Student: The target is a bacterial HicB family protein: MTYKGYTGRVEFDDEAMTFHGEVIGIRDVVTFQGKTVNELEKAFHDSVDDYLDMCKSRGEEPEKPFSGSSW
The starting antibody Fv is: VH: EVQLLESGGGLEQPGGSLRLSCVVSGFTFSKYDMNWVRQAPGKGLEWVAIILYNGGDTYHADSVKGRFTISRDDSKNTLFLQMNNLRAEDTAVYYCTTDIWGPDQSGLAFWGQGTLVTVSS VL: DIVMTQSPLSLPVSPGEPASISCRSTQSLPDDLPMLVDWYLQKPGQSPQLLIYLISKRASGVPDRFSGSGSGTYFTLKISRVEAEDFGVYYCVQRLVYPYTFGQGTKLEIK

Computed backbone of the complex, before any changes:
């Protein structure tokens, strides 16, 4: 799934009994979860927005996923 | 023992309103999402609505969106369905059921006995 | 909406015989997420009861003659030897995408 240029990798977690995901292609650990696809997509969007807000509040440039310059 | 008891069904005219209640006991109501599922006479099961436990987000089937409102009162262990602008096709037995996502229990695991709503002119 | 299609819709069977019911979804979930189905039995005059969740896991108190399997868009409920208390209508359901959708039901009835 994608949002604002970020990609989330998702899978069903049998232990947690929920879908869980991680934003890939960045160094920060940004995770999200939801029991339904609808809730998972909302959680993904919220997690990306929270990451961007955190970067802004710290005066930092957000890392762009799959950039060739800093991986 | 988990028990779910629906009430509030009855006969109504098209355009009328009813409010269904479901009183839950025997488990921690506030930790679980709750659904309404209906069954028209002689027909299959149809999902109506869900209310989530955290934050109380709701989702409704398109056939009832704008007419029915699911809600909950965790202090009373009670689930509600406000049914407005009733139509003949709303005639059904209405079940409340739990929505469980646990390692030892999952699914629509506990169901009430249902309450009948009849809409006819 | 994801349509769940059951086959057969009516299944006459004698007690002691095996039974098999299929459930097919019209589409896969996005992002290669696996479809997961539950199975319910509604006995005459009763509320639905959960039999199988997450494709193959038996709910508490469900006898081991019930088994579920499947993947992708095709799922099966099997009863190894039908008992008198097994007659009724069986539903598959997906509860991963709103709206939740049930199959049309399969009536297991005495032959």
């Amino acid at each position: 799934m994608t949002y604002k240029g970020y990609t989330g990798r998702v899978e069903f977690d049998d232990e947690a009994m929920t879908f869980h995901g991680e934003v890939i292609g960045i160094r920060d650990v940004v995770t999200f979860q939801g029991k339904t696809v609808n809730e998972l997509e909302k959680a993904f969007h919220d997690s990306v927005d929270d990451y961007l807000d955190m970067c802004k509040s710290r005066g930092e440039e957000p890392e762009k996923p799959f950039s060739g310059s800093s991986w | 023992e988990v028990q779910l008891l629906e009430s509030g069904g009855g006969l109504e005219q098209p355009g009328g309103s009813l409010r269904l209640s479901c009183v839950v006991s025997g488990f921690t109501f506030s930790k679980y999402d709750m659904n309404w599922v209906r069954q028209a006479p002689g027909k299959g099961l149809e999902w109506v609505a869900i209310i989530l436990y955290n934050g109380g987000d709701t989702y409704h089937a398109d056939s009832v969106k704008g007419r029915f409102t699911i809600s909950r009162d965790d202090s009373k262990n009670t689930l509600f369905l406000q049914m407005n602008n009733l139509r003949a096709e709303d005639t059904a037995v209405y079940y409340c059921t739990t929505d469980i996502w646990g390692p030892d229990q999952s699914g629509l695991a506990f169901w009430g006995q249902g309450t009948l709503v009849t809409v006819s002119s | 909406d994801i349509v769940m299609t059951q086959s057969p819709l009516s299944l006459p069977v004698s007690p002691g015989e095996p039974a098999s019911i299929s459930c097919r979804s019209t589409q896969s979930l996005p992002d290669d997420l696996p479809m997961l189905v539950d199975w319910y039995l509604q006995k005459p005059g009763q509320s639905p009861q959960l039999l199988i969740y997450l494709i193959s896991k038996r709910a508490s108190g469900v006898p081991d003659r019930f088994s579920g399997s499947g993947s992708g868009t095709y799922f099966t409920l099997k009863i190894s030897r039908v008992e008198a208390e097994d007659f009724g209508v069986y539903y598959c359901v997906q509860r991963l995408v709103y709206p939740y959708t049930f199959g049309q039901g399969t009536k297991l009835e005495i032959k």

Tutor: All structures and effects here are computed, and none is confirmed by experiment.

Student: Take H:D57Q with H:P103F, numbering each chain sequentially and leaving target residues unprefixed. H:D57 grazes K42, and H:P103 rests on M17. Good idea or bad for binding?

Tutor: Bad; predicted binding drops. No reliable pose emerges, so the cause is uncertain, but replacing proline with a bulky ring may reshape CDR-H3.

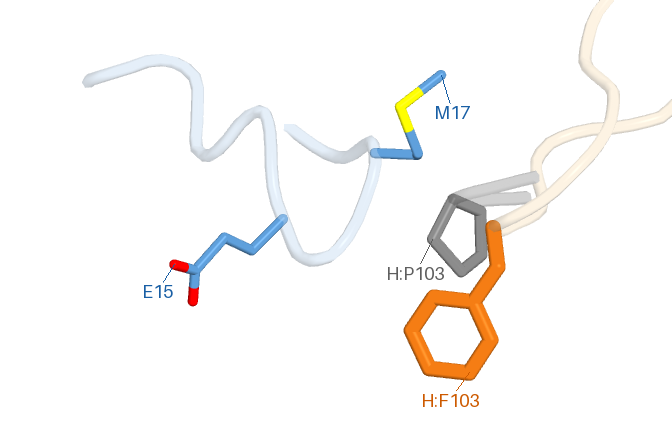
H:P103F near E15 and M17, with the old side chain gray, the new one orange and target residues blue. In every panel, a dashed line is a polar contact in that particular model; the description keeps to bonds found in a majority of the models.

Student: Is H:I50Q with H:W101Y and H:G102Y an improvement? H:I50 has no steady contact, H:W101 lies against K35, and H:G102 brushes M17.

Tutor: No, a predicted step backward, with the placement unresolved. The loop may need glycine's flexibility, though any of these mutations could be responsible.

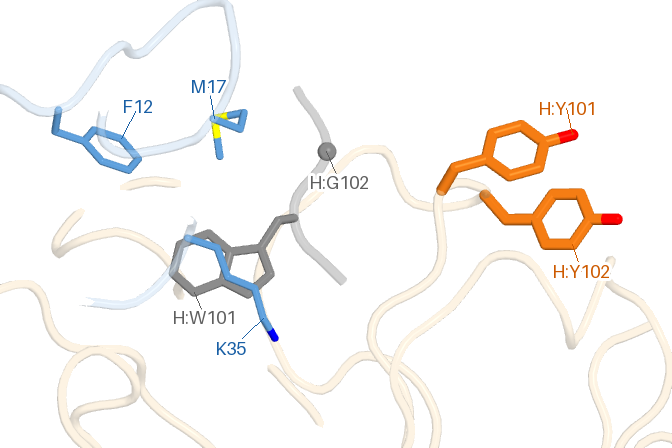
H:W101Y and H:G102Y overlaid on the baseline pose, near F12, M17 and K35.

Student: H:D99 makes no lasting target contact. Would H:D99E compromise the hold?

Tutor: Unlikely; the modelled hold stays about the same. The longer acid finds no steady partner either, and H:P103 slips off M17 at no evident cost. We keep the starting design.

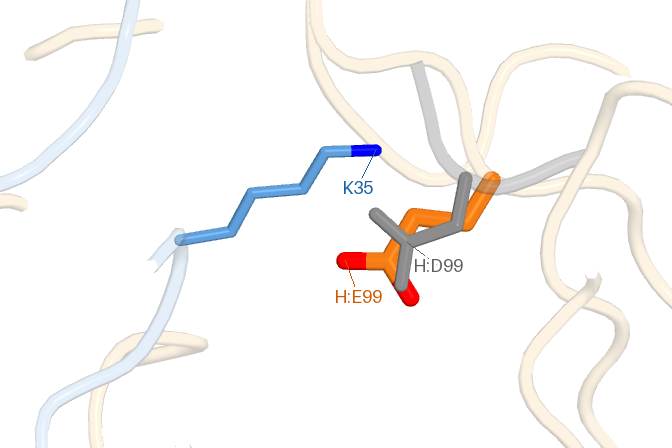
H:D99E beside K35.

Student: H:L52 leans on E39, and L:L33 on V10 and F19. Is the H:L52E, L:L33N variant a stronger binder?

Tutor: No, it is predicted to be weaker, with no dependable pose. An acid beside E39 could be repelled, and asparagine is a poor match for a greasy patch.

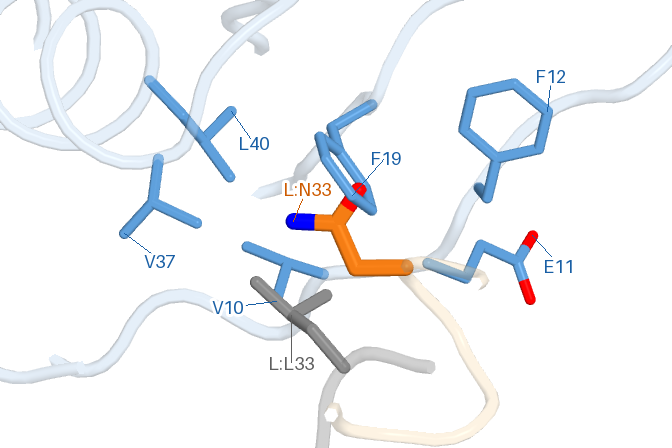
L:L33N overlaid on the baseline pose, near V10, F12 and F19.

Student: Are H:I50L, L:L54K and L:V97A together likely to make it stickier? H:I50 has no regular partner, L:L54 sits against F12 and M17, and L:V97 meets V37.

Tutor: No, likely less sticky by prediction, and the binding geometry is unclear. Lysine brings charge to a nonpolar surface, while alanine offers V37 less to touch. Either might hurt.

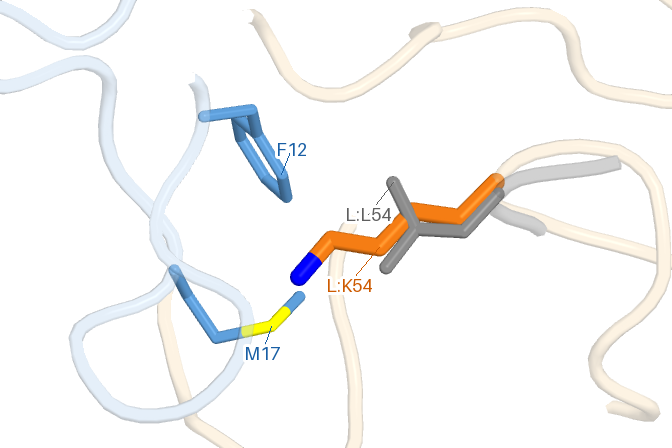
L:L54K overlaid on the baseline pose, near F12 and M17.

Student: What affinity change is expected for L:L54S with L:Y98R? Besides L:L54 covering F12 and M17, L:Y98 lies along T36 and N38, with a backbone hydrogen bond to N38.

Tutor: An expected decrease, without a trustworthy pose. Serine is probably too small and polar to replace leucine, and arginine may not lie as snugly as the ring.

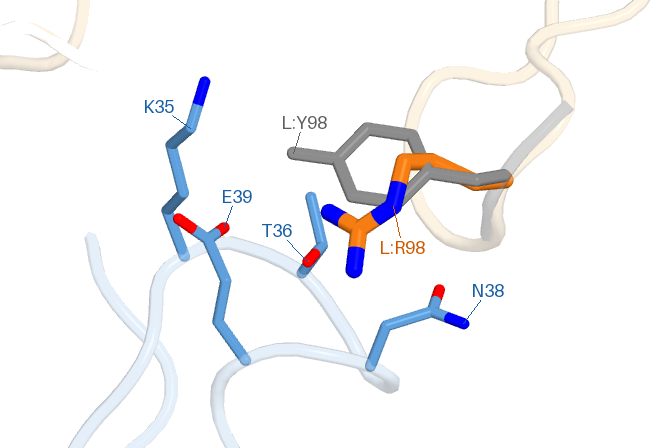
L:Y98R overlaid on the baseline pose, near T36, N38 and E39.

Student: H:W101H, H:P103E and H:Q105Y: good idea or bad? The first two positions touch K35 and M17 respectively, while H:Q105 has no steady contact.

Tutor: Bad; computed binding falls, and no clear arrangement appears. Glutamate at H:103 could be unwelcome near E15, but this much change in one loop obscures the cause.

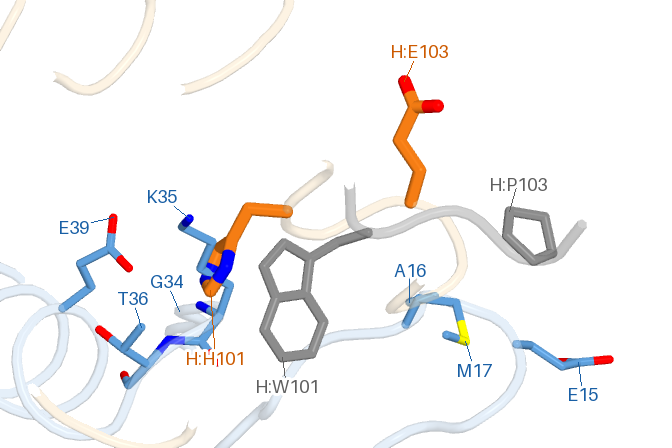
H:W101H and H:P103E overlaid on the baseline pose, near E15, M17 and K35.

Student: Does H:L52Y with H:G102D and H:P103E improve on the baseline? H:L52 contacts E39, H:G102 skims M17, and H:P103 presses on it.

Tutor: No, the prediction is a step back, with the pose in doubt. Adjacent acids replacing glycine and proline may upset the loop, and tyrosine may crowd E39.

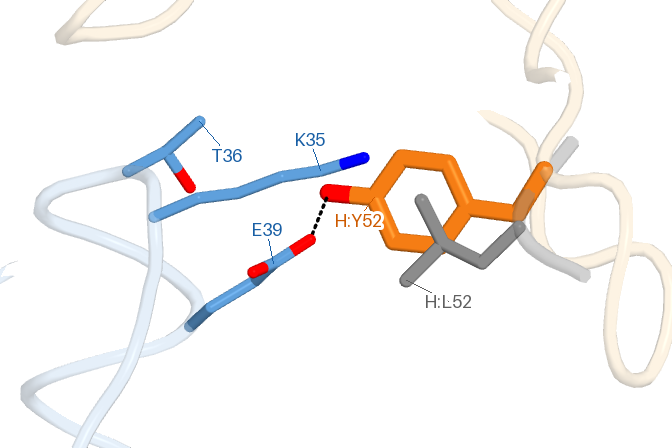
H:L52Y near K35, T36 and E39.

Student: L:P34 only lightly touches F12 and F19. Would L:P34Y compromise the hold?

Tutor: Yes, the predicted hold loosens, and the complex has no convincing pose. Aromatic neighbors don't guarantee room for another ring, and proline may be shaping CDR-L1.

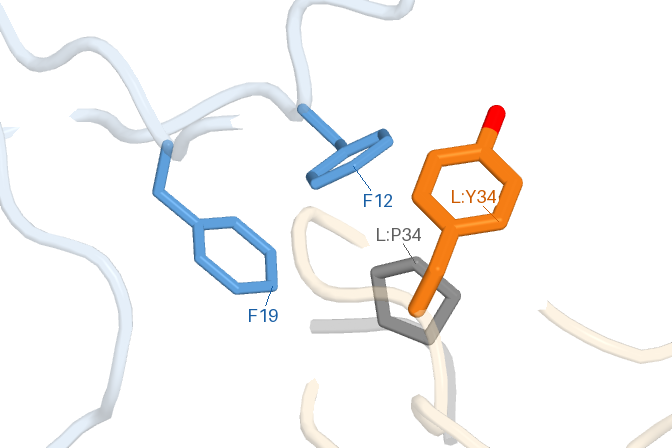
L:P34Y beside F12 and F19.

Student: Is H:L52G with L:L36H stronger? Those leucines rest on E39 and F12, respectively.

Tutor: No, weaker in the prediction, with the docking unsettled. Glycine removes a side chain altogether, and the more polar histidine may suit F12 less well.

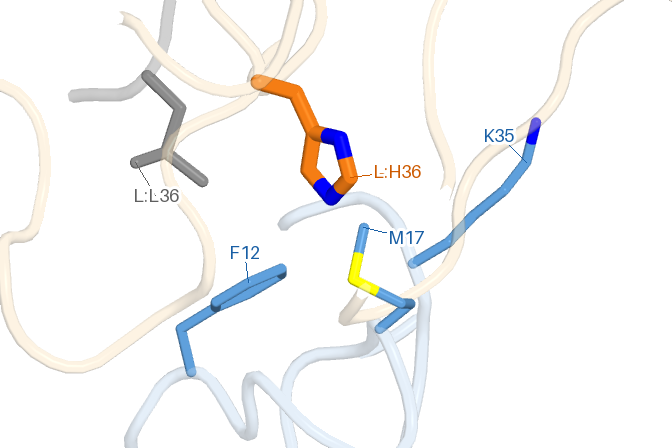
L:L36H overlaid on the baseline pose, near F12, M17 and K35.

Student: Would L:L33Y, L:V97Y and L:Y98F make it stickier? L:L33 covers V10 and F19, L:V97 touches V37, and L:Y98 contacts T36 and N38.

Tutor: No, it is predicted to be less sticky, and its position is uncertain. Tyrosine might overfill the space at L:33, or the hydroxyl lost at L:98 might matter.

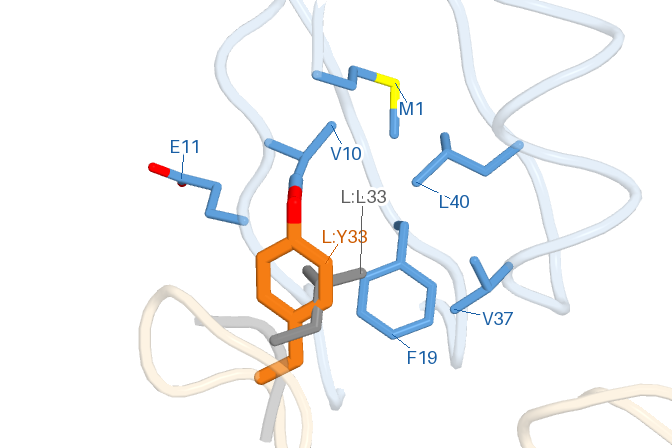
L:L33Y near V10, F19, V37 and L40.

Student: What is expected from L:Y53F, L:R95L and L:V97Y? Framework residue L:Y53 has no steady contact, L:R95 grazes T36, and L:V97 sits on V37.

Tutor: An increase in predicted affinity, making this the baseline. L:F53 reaches M17, L:L95 brushes K35 and T36, and L:Y97 keeps the V37 contact. Elsewhere, L:L29 gains F19, H:S106 gains M17, H:P103 moves from M17 to E15, and L:D31 releases M1.

Better nonpolar coverage may help, as may removing a positive charge near K35, but no mutation is isolated. L:V97Y was also in the previous variant, so its company evidently matters.

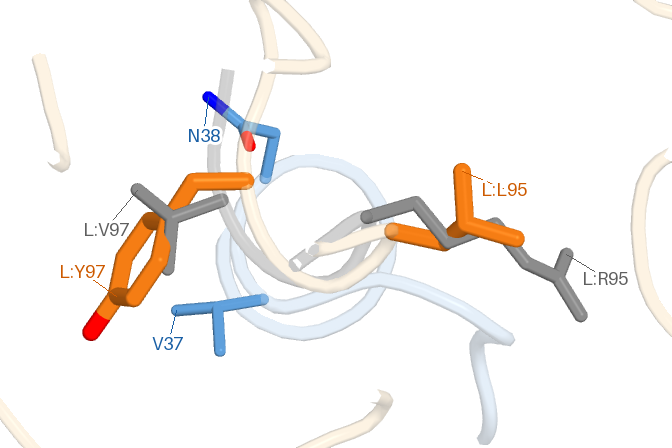
L:V97Y and L:R95L, with target residues V37 and N38.

Student: L:L29P, L:L54D and L:Y98R: good idea or bad? L:L29 now touches F19, L:L54 covers F12 and M17, and L:Y98 adds hydrogen bonds with K35 and E39 to its earlier contacts.

Tutor: Bad; predicted binding drops sharply, leaving no credible pose. Aspartate against nonpolar residues is probably costly, proline may distort CDR-L1, and arginine may not reproduce tyrosine's bonds.

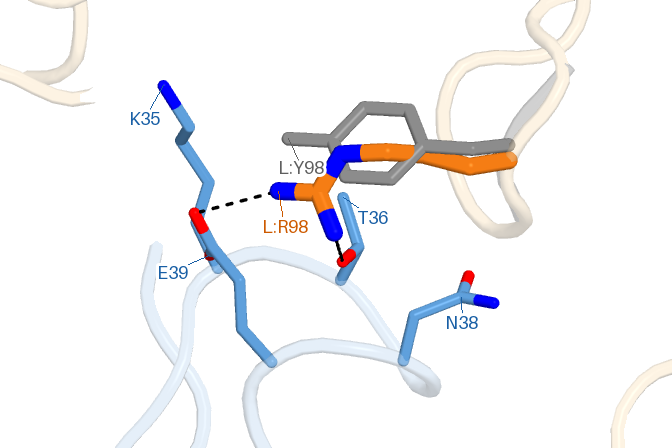
L:Y98R near K35, T36, N38 and E39.

Student: Is L:L54T alone an improvement, at that leucine against F12 and M17?

Tutor: No, a large predicted step backward, with no well-defined pose. Here the position is isolated. Like the lysine, serine and aspartate variants, it suggests this patch needs a nonpolar side chain with leucine's reach.

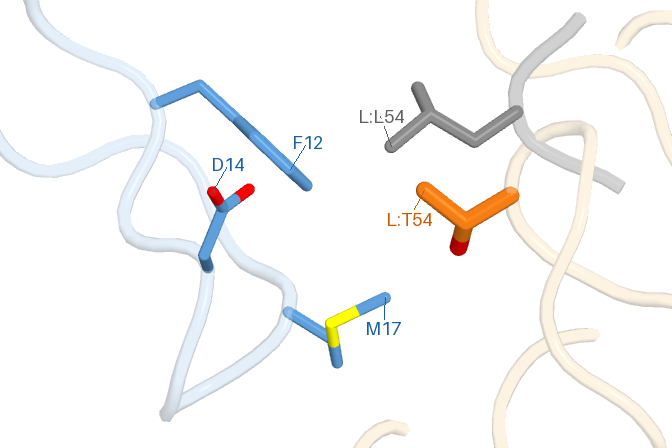
L:L54T near F12, D14 and M17.

Student: H:Y59 has no consistent target contact. Would H:Y59W compromise the hold?

Tutor: Unlikely; the predicted hold tightens, and this becomes the baseline. Tryptophan settles against N38, E39 and K42, while H:D99 gains contact with K35 and L:Y98 with E39. The larger ring plausibly spans a gap to the helix, where even polar side chains offer carbon surface to lean on.

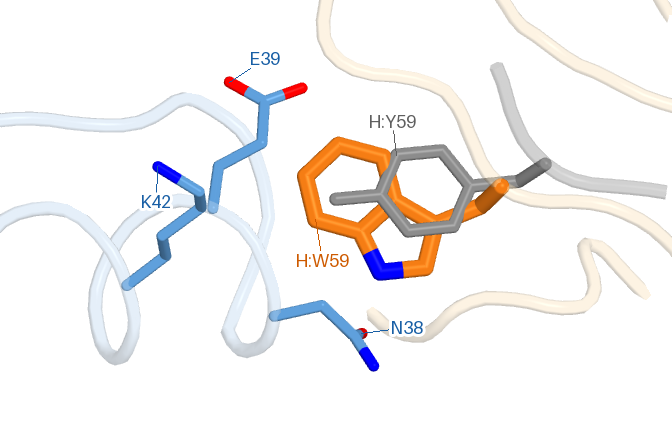
H:Y59W beside N38, E39 and K42.

Student: Is L:L36T with L:L96V stronger? L:L36 now touches F12 and F19. L:L96 touches F19 and V37, and its backbone hydrogen-bonds to that of V37.

Tutor: No, it is predicted to be far weaker. L:T36 has no steady contact, and L:V96 keeps only the backbone bond. CDR-L1 contacts shift: L:P34 trades F12 for F19 and K35, L:D32 meets F19, and L:L33 leaves E11. H:S106 also loses M17. Shortening both leucines probably leaves the aromatic patch poorly covered.

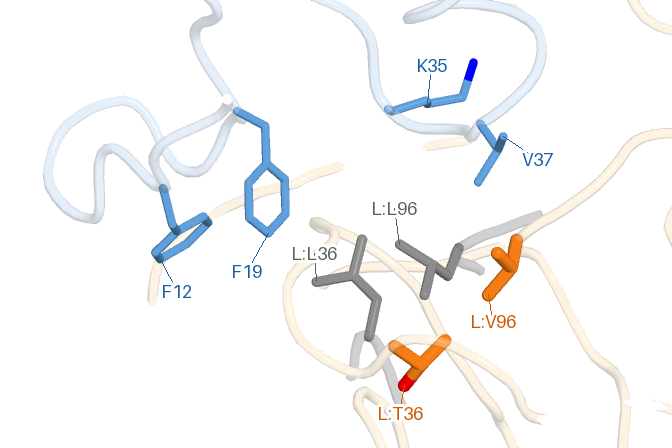
L:L96V and L:L36T near F12, F19 and V37.

Student: Would H:D57S with L:Y98R be stickier? H:D57 now lies against K42 in a salt bridge, and L:Y98 has its packing and hydrogen bonds across K35, T36, N38 and E39.

Tutor: No, much less sticky in the prediction, with no reliable placement. Serine cannot form that salt bridge. Every variant containing L:Y98R fares worse, which casts suspicion on it, though it never appears alone.

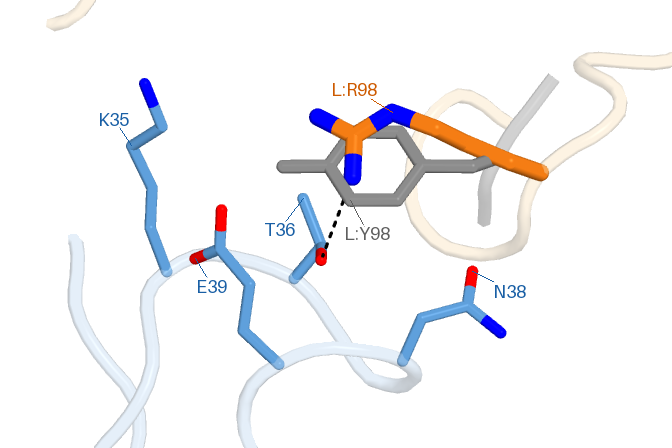
L:Y98R alongside K35, T36, N38 and E39.

Student: What change is expected for H:W101P with L:L96T? H:W101 rests on T18 and K35, while L:L96 has its F19 and V37 contacts and the backbone bond.

Tutor: A predicted increase, so both mutations are kept. H:P101 just brushes A16 and M17, and L:T96 retains only the backbone bond. L:K57 gains a salt bridge to D14, while H:D33 and H:D99 lose packing against K35, and H:D57 against K42.

The contacts don't fully explain the gain, though proline may stiffen CDR-H3 favorably. Since a shorter side chain at L:96 is tolerated here, L:L36T looks the likelier culprit in the earlier pair.

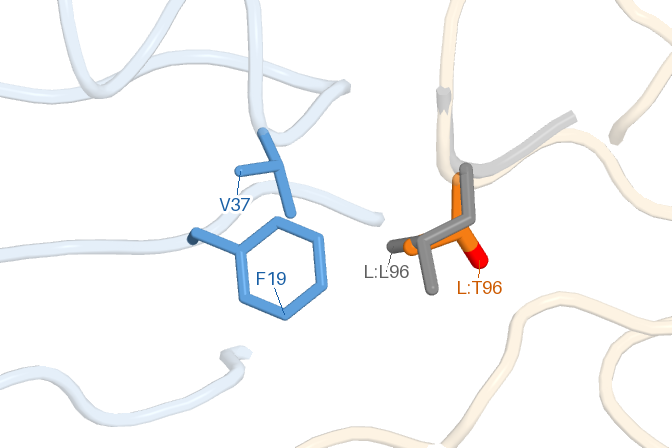
L:L96T beside F19 and V37.

Student: Which design is best overall?

Tutor: This one, carrying H:Y59W, H:W101P, L:Y53F, L:R95L, L:L96T and L:V97Y. Its predicted binding is far better than at the start, with moderate confidence in the interface: VH: EVQLLESGGGLEQPGGSLRLSCVVSGFTFSKYDMNWVRQAPGKGLEWVAIILYNGGDTWHADSVKGRFTISRDDSKNTLFLQMNNLRAEDTAVYYCTTDIPGPDQSGLAFWGQGTLVTVSS VL: DIVMTQSPLSLPVSPGEPASISCRSTQSLPDDLPMLVDWYLQKPGQSPQLLIFLISKRASGVPDRFSGSGSGTYFTLKISRVEAEDFGVYYCVQLTYYPYTFGQGTKLEIK

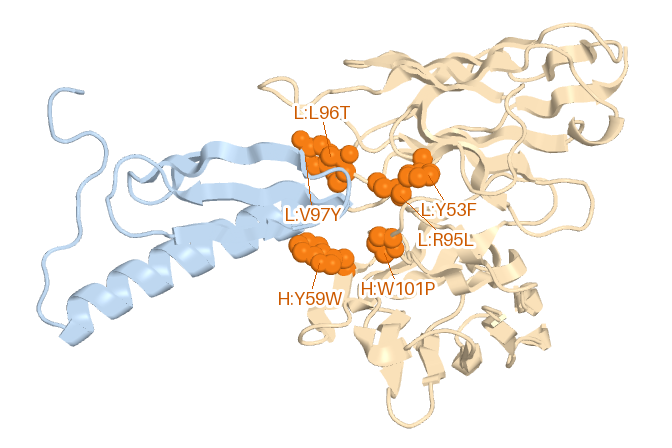
The whole final complex, with the target pale blue, the binder pale orange and side chains differing from the start as orange spheres.

Student: So what does this target want from a binder?

Tutor: The predictions favor nonpolar cover over V10, F12, M17 and F19, supplied by leucines at L:29, L:33, L:36 and L:54 and proline at L:34. The single-mutation evidence is clearest for L:L54 and L:P34.

Around T36 to E39, they favor the backbone bond from L:96 to V37, tyrosine at L:97 against V37, tyrosine at L:98 packing and hydrogen bonding, and H:L52 against E39. Tryptophan helps at H:59, although its contacts are not evident in the final model. Complementary charges complete the interface: H:D33 with K35, H:D57 with K42, and L:K57 with D14.

The predictions argue against short polar or charged residues on the nonpolar patch and tyrosine at L:34. More tentatively, since these mutations come only in combinations, avoid arginine at L:98 and bulky or acidic replacements at H:102 and H:103.